The starting design was a 94-residue minibinder that lay along an exposed strand of its target, a Bet v I/major latex protein domain-containing protein from the Solanaceae.

Target sequence: MGLKGKLISQIETKCSGHLLHEHFKSNPHKTSAMAPDKITNFTLHEGQLGKTNSVVSWNYILGGKERHAKQVLHIDDEEKSITFNFKEGYMNELYKSMTLTLTLIAEKNFITWTLVYEKLNENTPEPLDFIEFLIYLIKDLETHHVGK

Starting binder: SRRAPLQFVADRLQELARELKREGFRVVVFVNRDINLVITIERLPGDDDDDDDDDDIGFVIIIVRLDEDRSREELRELVEFLRELILDVVEEMR

Predicted structure:
């Protein structure tokens, strides 16, 4: 088995998945107010929110510790996807590469997280804690939209 | 709990898992923590696996989380969706 893997999370949501997709595309800076126990900061460094080649960073709490990620984004409006290419931070200490894609599958009202990675070495764990974090992040954001 | 509807789906993916094993893929389908259906897909080594170790994904996990009760028909639709997803993943891994 090689060091490259993929994790796919299919999350049926109670609110419109369009709202969650729009949140990450255009309003990621509001995430810390909606999920303060998970996201403590967001910064736009270059480009514009919702545009390909924007450079962003996040501070997030994983495993009880504050972590950092700097990413370059790719936006595909036709596929309803947002790709976060990890450039610096905690994940880059464990993985030679990591790419996270959020996709809306509108006909199922699914939000899909797809995590593609190459482990630094065979002792690097699969990023199951991170995909679980991402699942619960969606549920926190969903809570702000349900019944509204 | 979501275990019973997720187990319904898991059971209906077992034949596909057995078919894919004959094609060199270990596919395991189970319910985790009563709330997630988990599908693991691993390419098994063959006689010439040493030749394809550089760029290929050899391991995929699919996690499905359901929040709401589903009719039997909705669960069958989910089974068909997951069959197609598994087949797409296997094709990517070939």
């Amino acid at each position: 088995m090689g060091l490259k893997g993929k994790l796919i999370s299919q999350i049926e949501t109670k609110c419109s998945g369009h709202l969650l997709h729009e949140h990450f595309k255009s309003n990621p800076h509001k995430t810390s107010a909606m999920a303060p126990d998970k996201i403590t900061n967001f910064t736009l460094h270059e480009g514009q929110l919702g545009k390909t080649n924007s450079v962003v960073s996040w501070n997030y709490i994983l495993g009880g510790k504050e972590r950092h990620a700097k990413q370059v984004l790719h936006i595909d409006d036709e596929e309803k996807s947002i790709t976060f290419n990890f450039k610096e931070g905690y994940m880059n200490e464990l993985y030679k590469s990591m790419t996270l894609t959020l996709t809306l599958i509108a006909e199922k009202n699914f939000i899909t997280w797809t995590l593609v990675y190459e482990k630094l070495n065979e002792n690097t764990p699969e990023p199951l804690d991170f995909i679980e974090f991402l699942i619960y992040l969606i549920k926190d954001l969903e809570t702000h939209h349900v019944g509204k | 709990s979501r275990r019973a509807p997720l187990q319904f789906v898991a059971d209906r993916l077992q034949e596909l898992a057995r078919e894919l094993k004959r094609e060199g893929f270990r596919v395991v389908v189970f319910v985790n923590r009563d709330i997630n259906l988990v599908i693991t897909i691993e390419r098994l080594p063959g006689d010439d696996d040493d030749d394809d170790d550089d760029d290929d994904i050899g391991f995929v996990i699919i996690i499905v989380r359901l929040d709401e009760d589903r009719s039997r028909e909705e669960l069958r639709e989910l089974v068909e969706f997951l069959r197609e997803l598994i087949l797409d993943v296997v094709e990517e891994m070939r």

Nothing was tested at the bench: all structures and changes in binding described here were computed.

The binder's third strand paired with the target's strand, with Phe59, Ile61, Ile63 and Arg65 forming backbone hydrogen bonds along the target's Lys6, Ile8, Gln10 and Glu12. The binder's third helix lay alongside, bringing Phe81 against the target's Gln10, Ile105, Lys108 and Phe110, while charged loops flanked both ends of the strand. Each round applied swaps to the best design so far, called the template.

## Round 1: F81W

With F81W, predicted binding to the target went up. Like the phenylalanine before it, Trp81 rested against the target's Gln10, Lys108 and Phe110, although the contact with Ile105 dropped out of this model. No new partner explained the gain, but the broader indole ring may have covered this partly nonpolar patch more fully. The variant became the template.

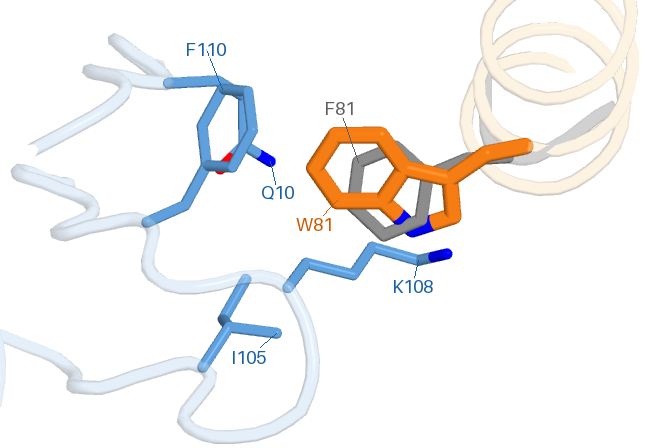
F81W beside the target's Gln10, Ile105, Lys108 and Phe110, with the old side chain gray, the new one orange and target residues blue. Throughout, dashed lines are the polar contacts of just the one model drawn; only those that persist from model to model count as bonds in the text.

## Round 2: F59H/R65Q

Set against the template, the F59H/R65Q variant was predicted to bind more weakly. Both strand positions kept their backbone pairing. His59 traded phenylalanine's contact with the target's Met1 for hydrogen bonds to Tyr117, Glu126 and the Lys4 backbone, while the shorter Gln65 lost arginine's contact with Tyr136. New hydrogen bonds must repay the cost of shedding water, so they need not help. Either swap could have caused the decline, and neither was kept.

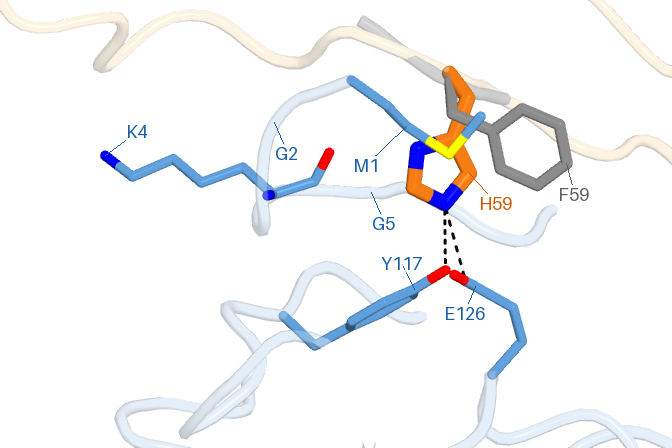
F59H with the target's Met1, Lys4, Gly5, Tyr117 and Glu126.

## Round 3: L66M

For the binder carrying L66M, modelled association was about on par with the template. Leu66, in the loop after the pairing strand, only grazed the target's Glu12 and Phe110, and methionine grazed Glu12 alone. One hydrophobic side chain apparently served as well as another at this fringe position. Leucine stayed.

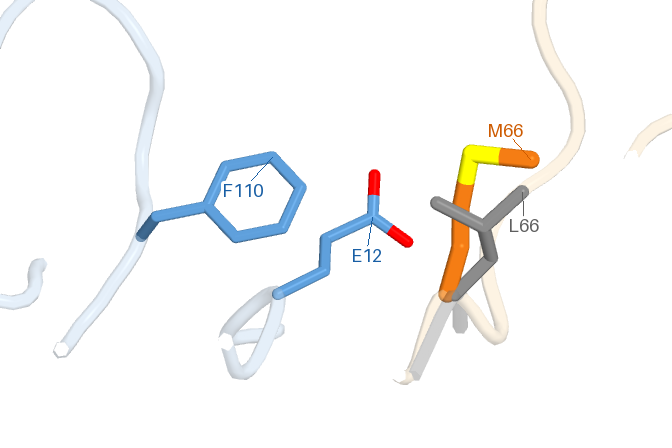
L66M near the target's Glu12 and Phe110.

## Round 4: W81A

The model suggested that W81A greatly hindered recognition of the target. Tryptophan had lain against the target's Gln10, Lys108 and Phe110, whereas alanine's methyl group scarcely reached Lys108. The binder's nearby Val64 also lost contact with Gln10. Together with the first round, this implied that the patch rewarded a large aromatic surface. Trp81 was retained.

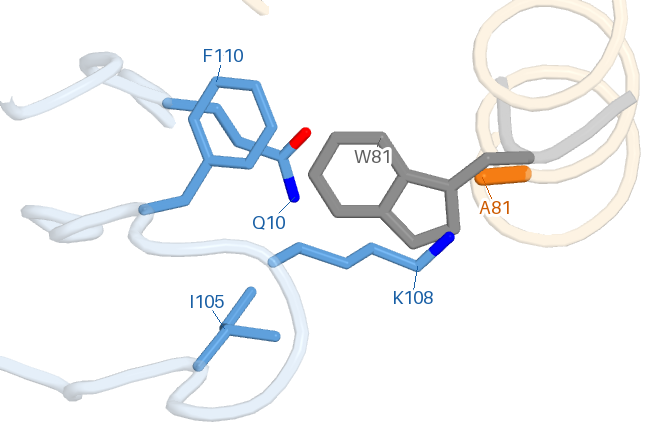
W81A facing the target's Gln10, Ile105, Lys108 and Phe110.

## Round 5: I62W

Given I62W, the binder was expected to bind far worse. Ile62, midway along the pairing strand, had sat against the target's Ile8. Tryptophan kept that contact and added a hydrogen bond to Gln10, but the binder's Leu85 lost touch with Gln10, and its Arg65 with Tyr136. The bulky ring may have crowded the space between the binder's strand and helix. The swap was dropped.

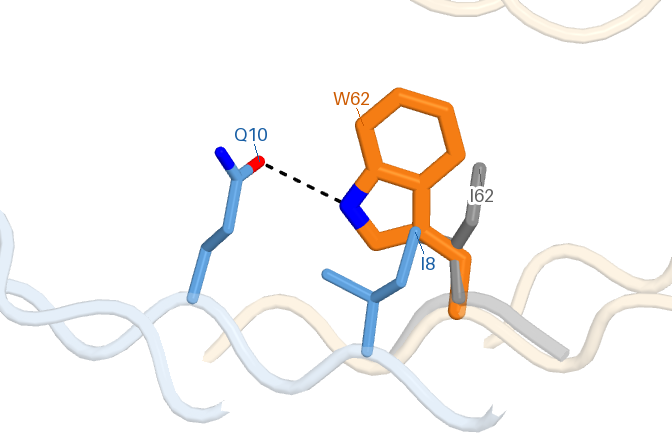
I62W with the target's Ile8 and Gln10.

## Round 6: V89F

Relative to the template, V89F seemed in the prediction to strongly disfavor complex formation. Val89, on the third helix, had only brushed the target's Ile8. With phenylalanine there, the complex could not be modelled reliably, so its contacts were unknown. Lack of room for the ring was a plausible but unconfirmed cause. Valine stayed.

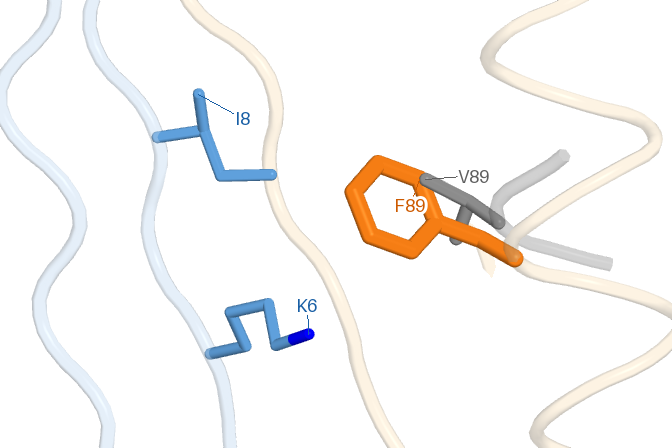
V89F near the target's Lys6 and Ile8.

## Round 7: I62L

When I62L was made, computed binding went down. Leucine touched the target's Ile8 just as isoleucine had, so the local contacts did not explain the loss. Farther along, the binder's Arg65 shifted from the target's Tyr136 to Lys139. Isoleucine branches at its beta carbon and favors strands, so it may have supported the pairing better than either leucine or tryptophan. The template was unchanged.

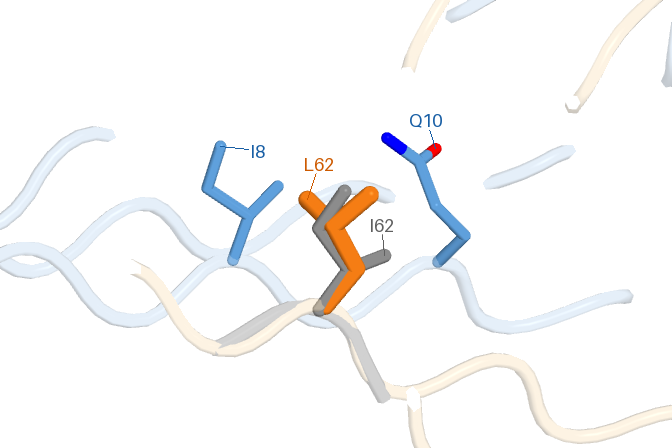
I62L beside the target's Ile8 and Gln10.

## Round 8: I62V/E92D

Between the I62V/E92D variant and the template, the variant was the weaker predicted binder. Each swap shortened a side chain by one carbon. Val62 remained beta-branched and still met the target's Ile8, though with less surface to offer. On the helix, Asp92 no longer formed the salt bridge that glutamate had made with the target's Lys6. Either loss of reach could have mattered, and both swaps were discarded.

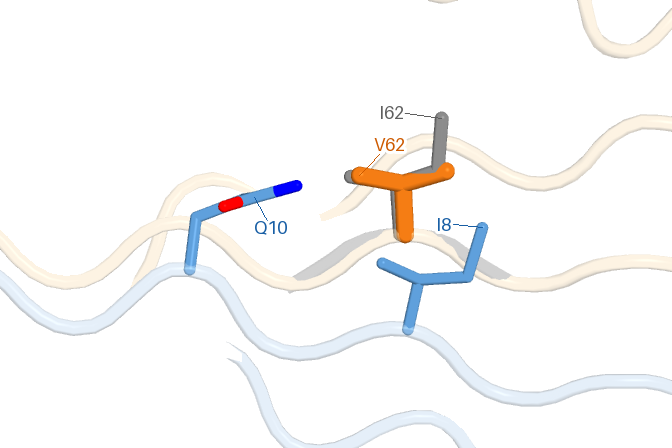
I62V alongside the target's Ile8 and Gln10.

## Round 9: E42A/D55A

With E42A/D55A, predicted association roughly matched that of the template. Glu42, on the binder's second strand, had made only glancing contact with the target's Met1, and alanine made none that lasted. Loop residue 55 kept its hydrogen bond to the target's Lys4, a backbone interaction that alanine could also supply. Neither acidic side chain appeared essential, but the pair offered no gain and was not adopted.

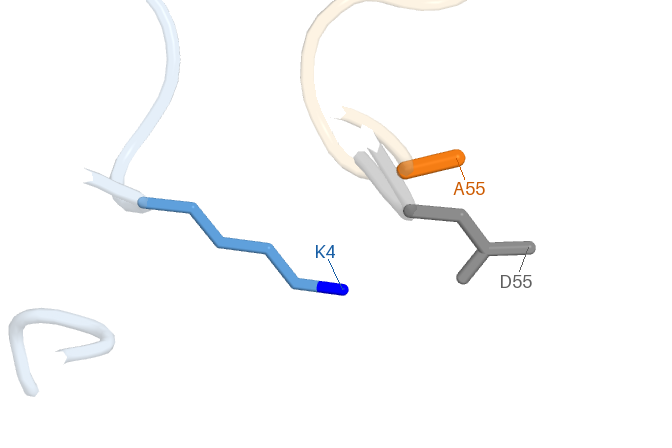
D55A next to the target's Lys4.

## Round 10: D54R/R70K

According to the model, D54R/R70K enhanced recognition of the target. Asp54 had been at the limit of contact with the target's Lys4, and arginine found no stable partner. In the loop beyond the strand's other end, Lys70 preserved arginine's salt bridge to the target's Glu12. These contacts did not account for the improvement. Reducing the negative charge of the aspartate-rich loop around position 54 may have helped, but neither swap was tested alone. Both entered the template.

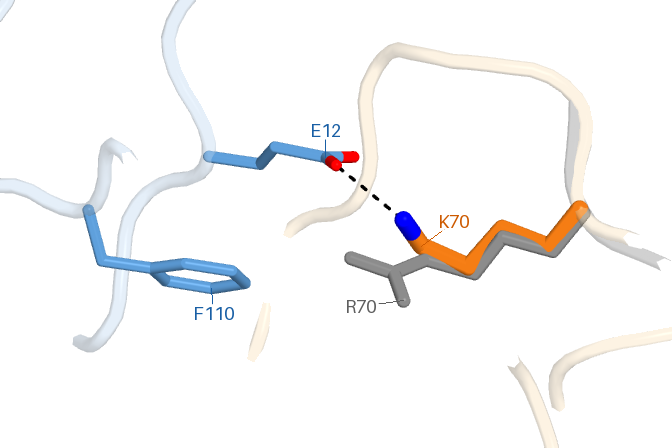
R70K with the target's Glu12 and Phe110.

## Round 11: W81D/E92W

Once given W81D/E92W, the binder was predicted to bind less well. Asp81 formed a salt bridge with the target's Lys108 but gave up the ring's contacts with Gln10, Ile105 and Phe110. Trp92 made the opposite trade, leaning against the target's Lys6 where glutamate had paired with its charge. New backbone bonds from the binder's Asp56 and a salt bridge from its Glu77 evidently did not compensate. The result fitted an aromatic preference at 81, without separating the two swaps. Neither was carried forward.

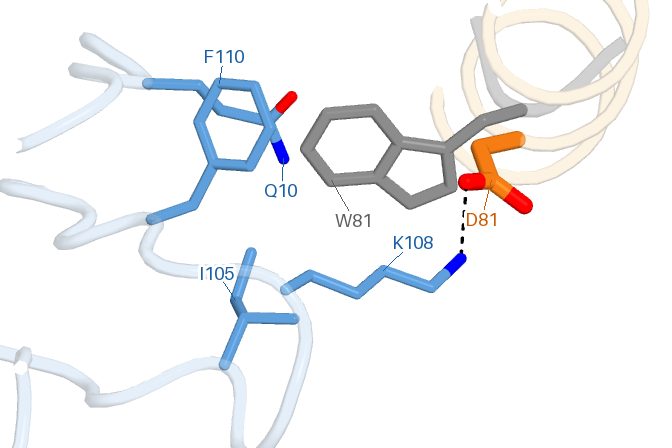
W81D among the target's Gln10, Ile105, Lys108 and Phe110.

## Round 12: V60A/I61V

Compared with the template, V60A/I61V appeared to favor the modelled complex. Both strand residues became smaller yet kept their partners: Ala60 touched the target's Lys6, and Val61 touched Leu7 while maintaining backbone bonds to Lys6 and Ile8. Their neighbors gained contacts, Phe59 with the target's Leu7, Ile63 with Ile135 and Arg65 with Lys139. Trimming may have let the strand settle more snugly, although the credit belonged to the pair. This variant became the template.

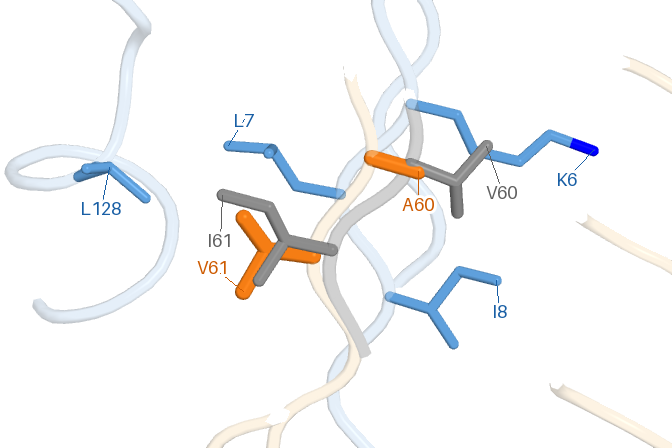
V60A/I61V with the target's Lys6, Leu7, Ile8 and Leu128.

## Round 13: A60K/R65A

On making A60K/R65A, predicted binding fell sharply. Lys60 placed a positive charge beside the target's Lys6, where alanine had been neutral, and the binder's Asp55 lost its bonds to Lys4. Ala65 kept the backbone pairing and touched the target's Ile11, but forfeited arginine's hydrogen bond to Tyr136 and its contacts with that ring and Lys139. Repulsion at one end and lost reach at the other were both plausible causes. The template stood.

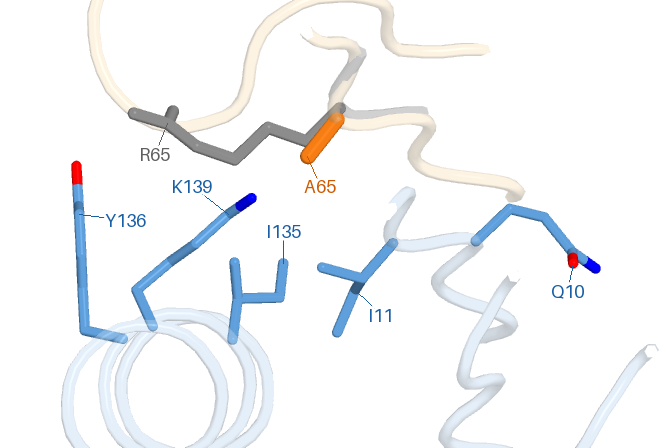
R65A with the target's Gln10, Ile11, Ile135, Tyr136 and Lys139.

## Round 14: V28T

The V28T variant and the template were computed to bind about equally. Position 28 lay on the binder's first strand, and neither valine nor the similarly shaped but polar threonine made a persistent contact with the target. Valine was kept.

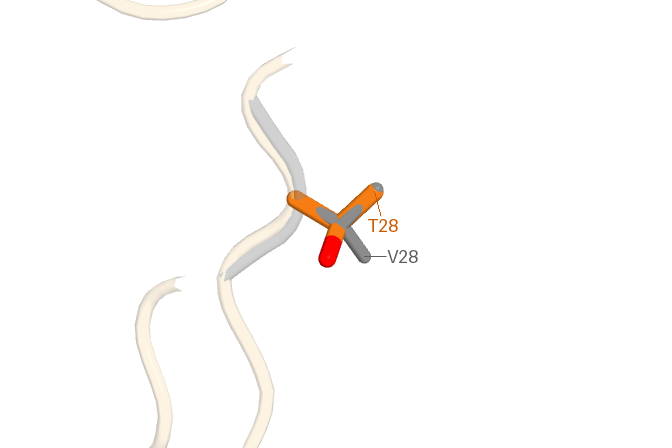
V28T, with no target residue close enough to be drawn.

## Round 15: F59L/D67A

For the binder bearing F59L/D67A, expected association was essentially level with the template. Leu59 kept the backbone bond to the target's Lys6 and the contact with Glu126, but lost Leu7. In the loop, Ala67 retained the backbone bond to the target's Glu12 and picked up Thr13. It lost aspartate's salt bridges to Lys14 and Lys139, but also its unfavorable proximity to Glu142, so these effects may have offset each other. The swaps were not adopted.

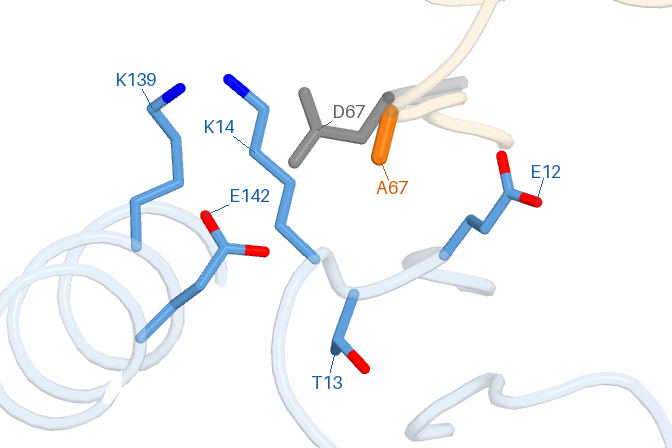
D67A among the target's Glu12, Thr13, Lys14, Lys139 and Glu142.

## What the predictions favored

The best design came from round 12 and carried D54R/V60A/I61V/R70K/F81W. It was predicted to bind far better than the start, with a confidently modelled interface.

Final binder: SRRAPLQFVADRLQELARELKREGFRVVVFVNRDINLVITIERLPGDDDDDDDRDDIGFAVIIVRLDEDKSREELRELVEWLRELILDVVEEMR

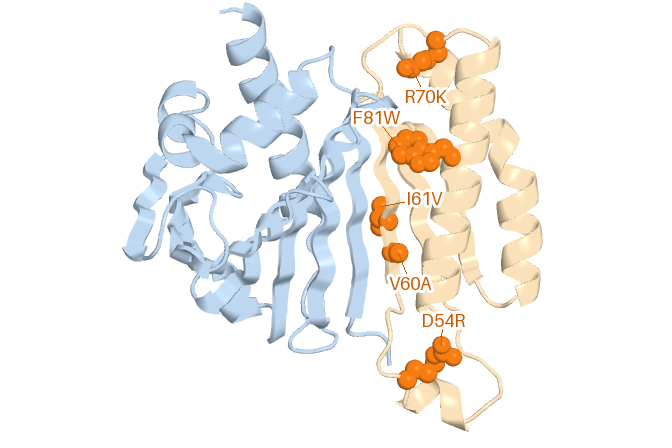
The whole final complex, with the target pale blue, the binder pale orange and the side chains that differ from the start as orange spheres.

The predictions favored a binder whose residues 59, 61, 63 and 65 paired through their backbone with the target's strand from Lys6 to Glu12. Along that binder strand, they preferred compact Ala60 and Val61 in combination, and isoleucine at 62 against the target's Ile8. On the helix, the clearest preference was a large aromatic at 81, best of all tryptophan, over the target's Gln10, Ile105, Lys108 and Phe110.

Paired swaps gave more tentative support to Arg65 reaching the target's Tyr136, to Glu92 meeting its Lys6, and to Arg54 together with Lys70, the latter bridging to its Glu12. Binder positions 28, 42, 55, 59, 66 and 67 tolerated certain substitutions. The changes to avoid were bulky rings at 62 or 89, leucine at 62, stripping the ring from 81, and probably a positive charge at 60. Extra hydrogen bonds or salt bridges were not enough to improve predicted binding when existing packing was lost.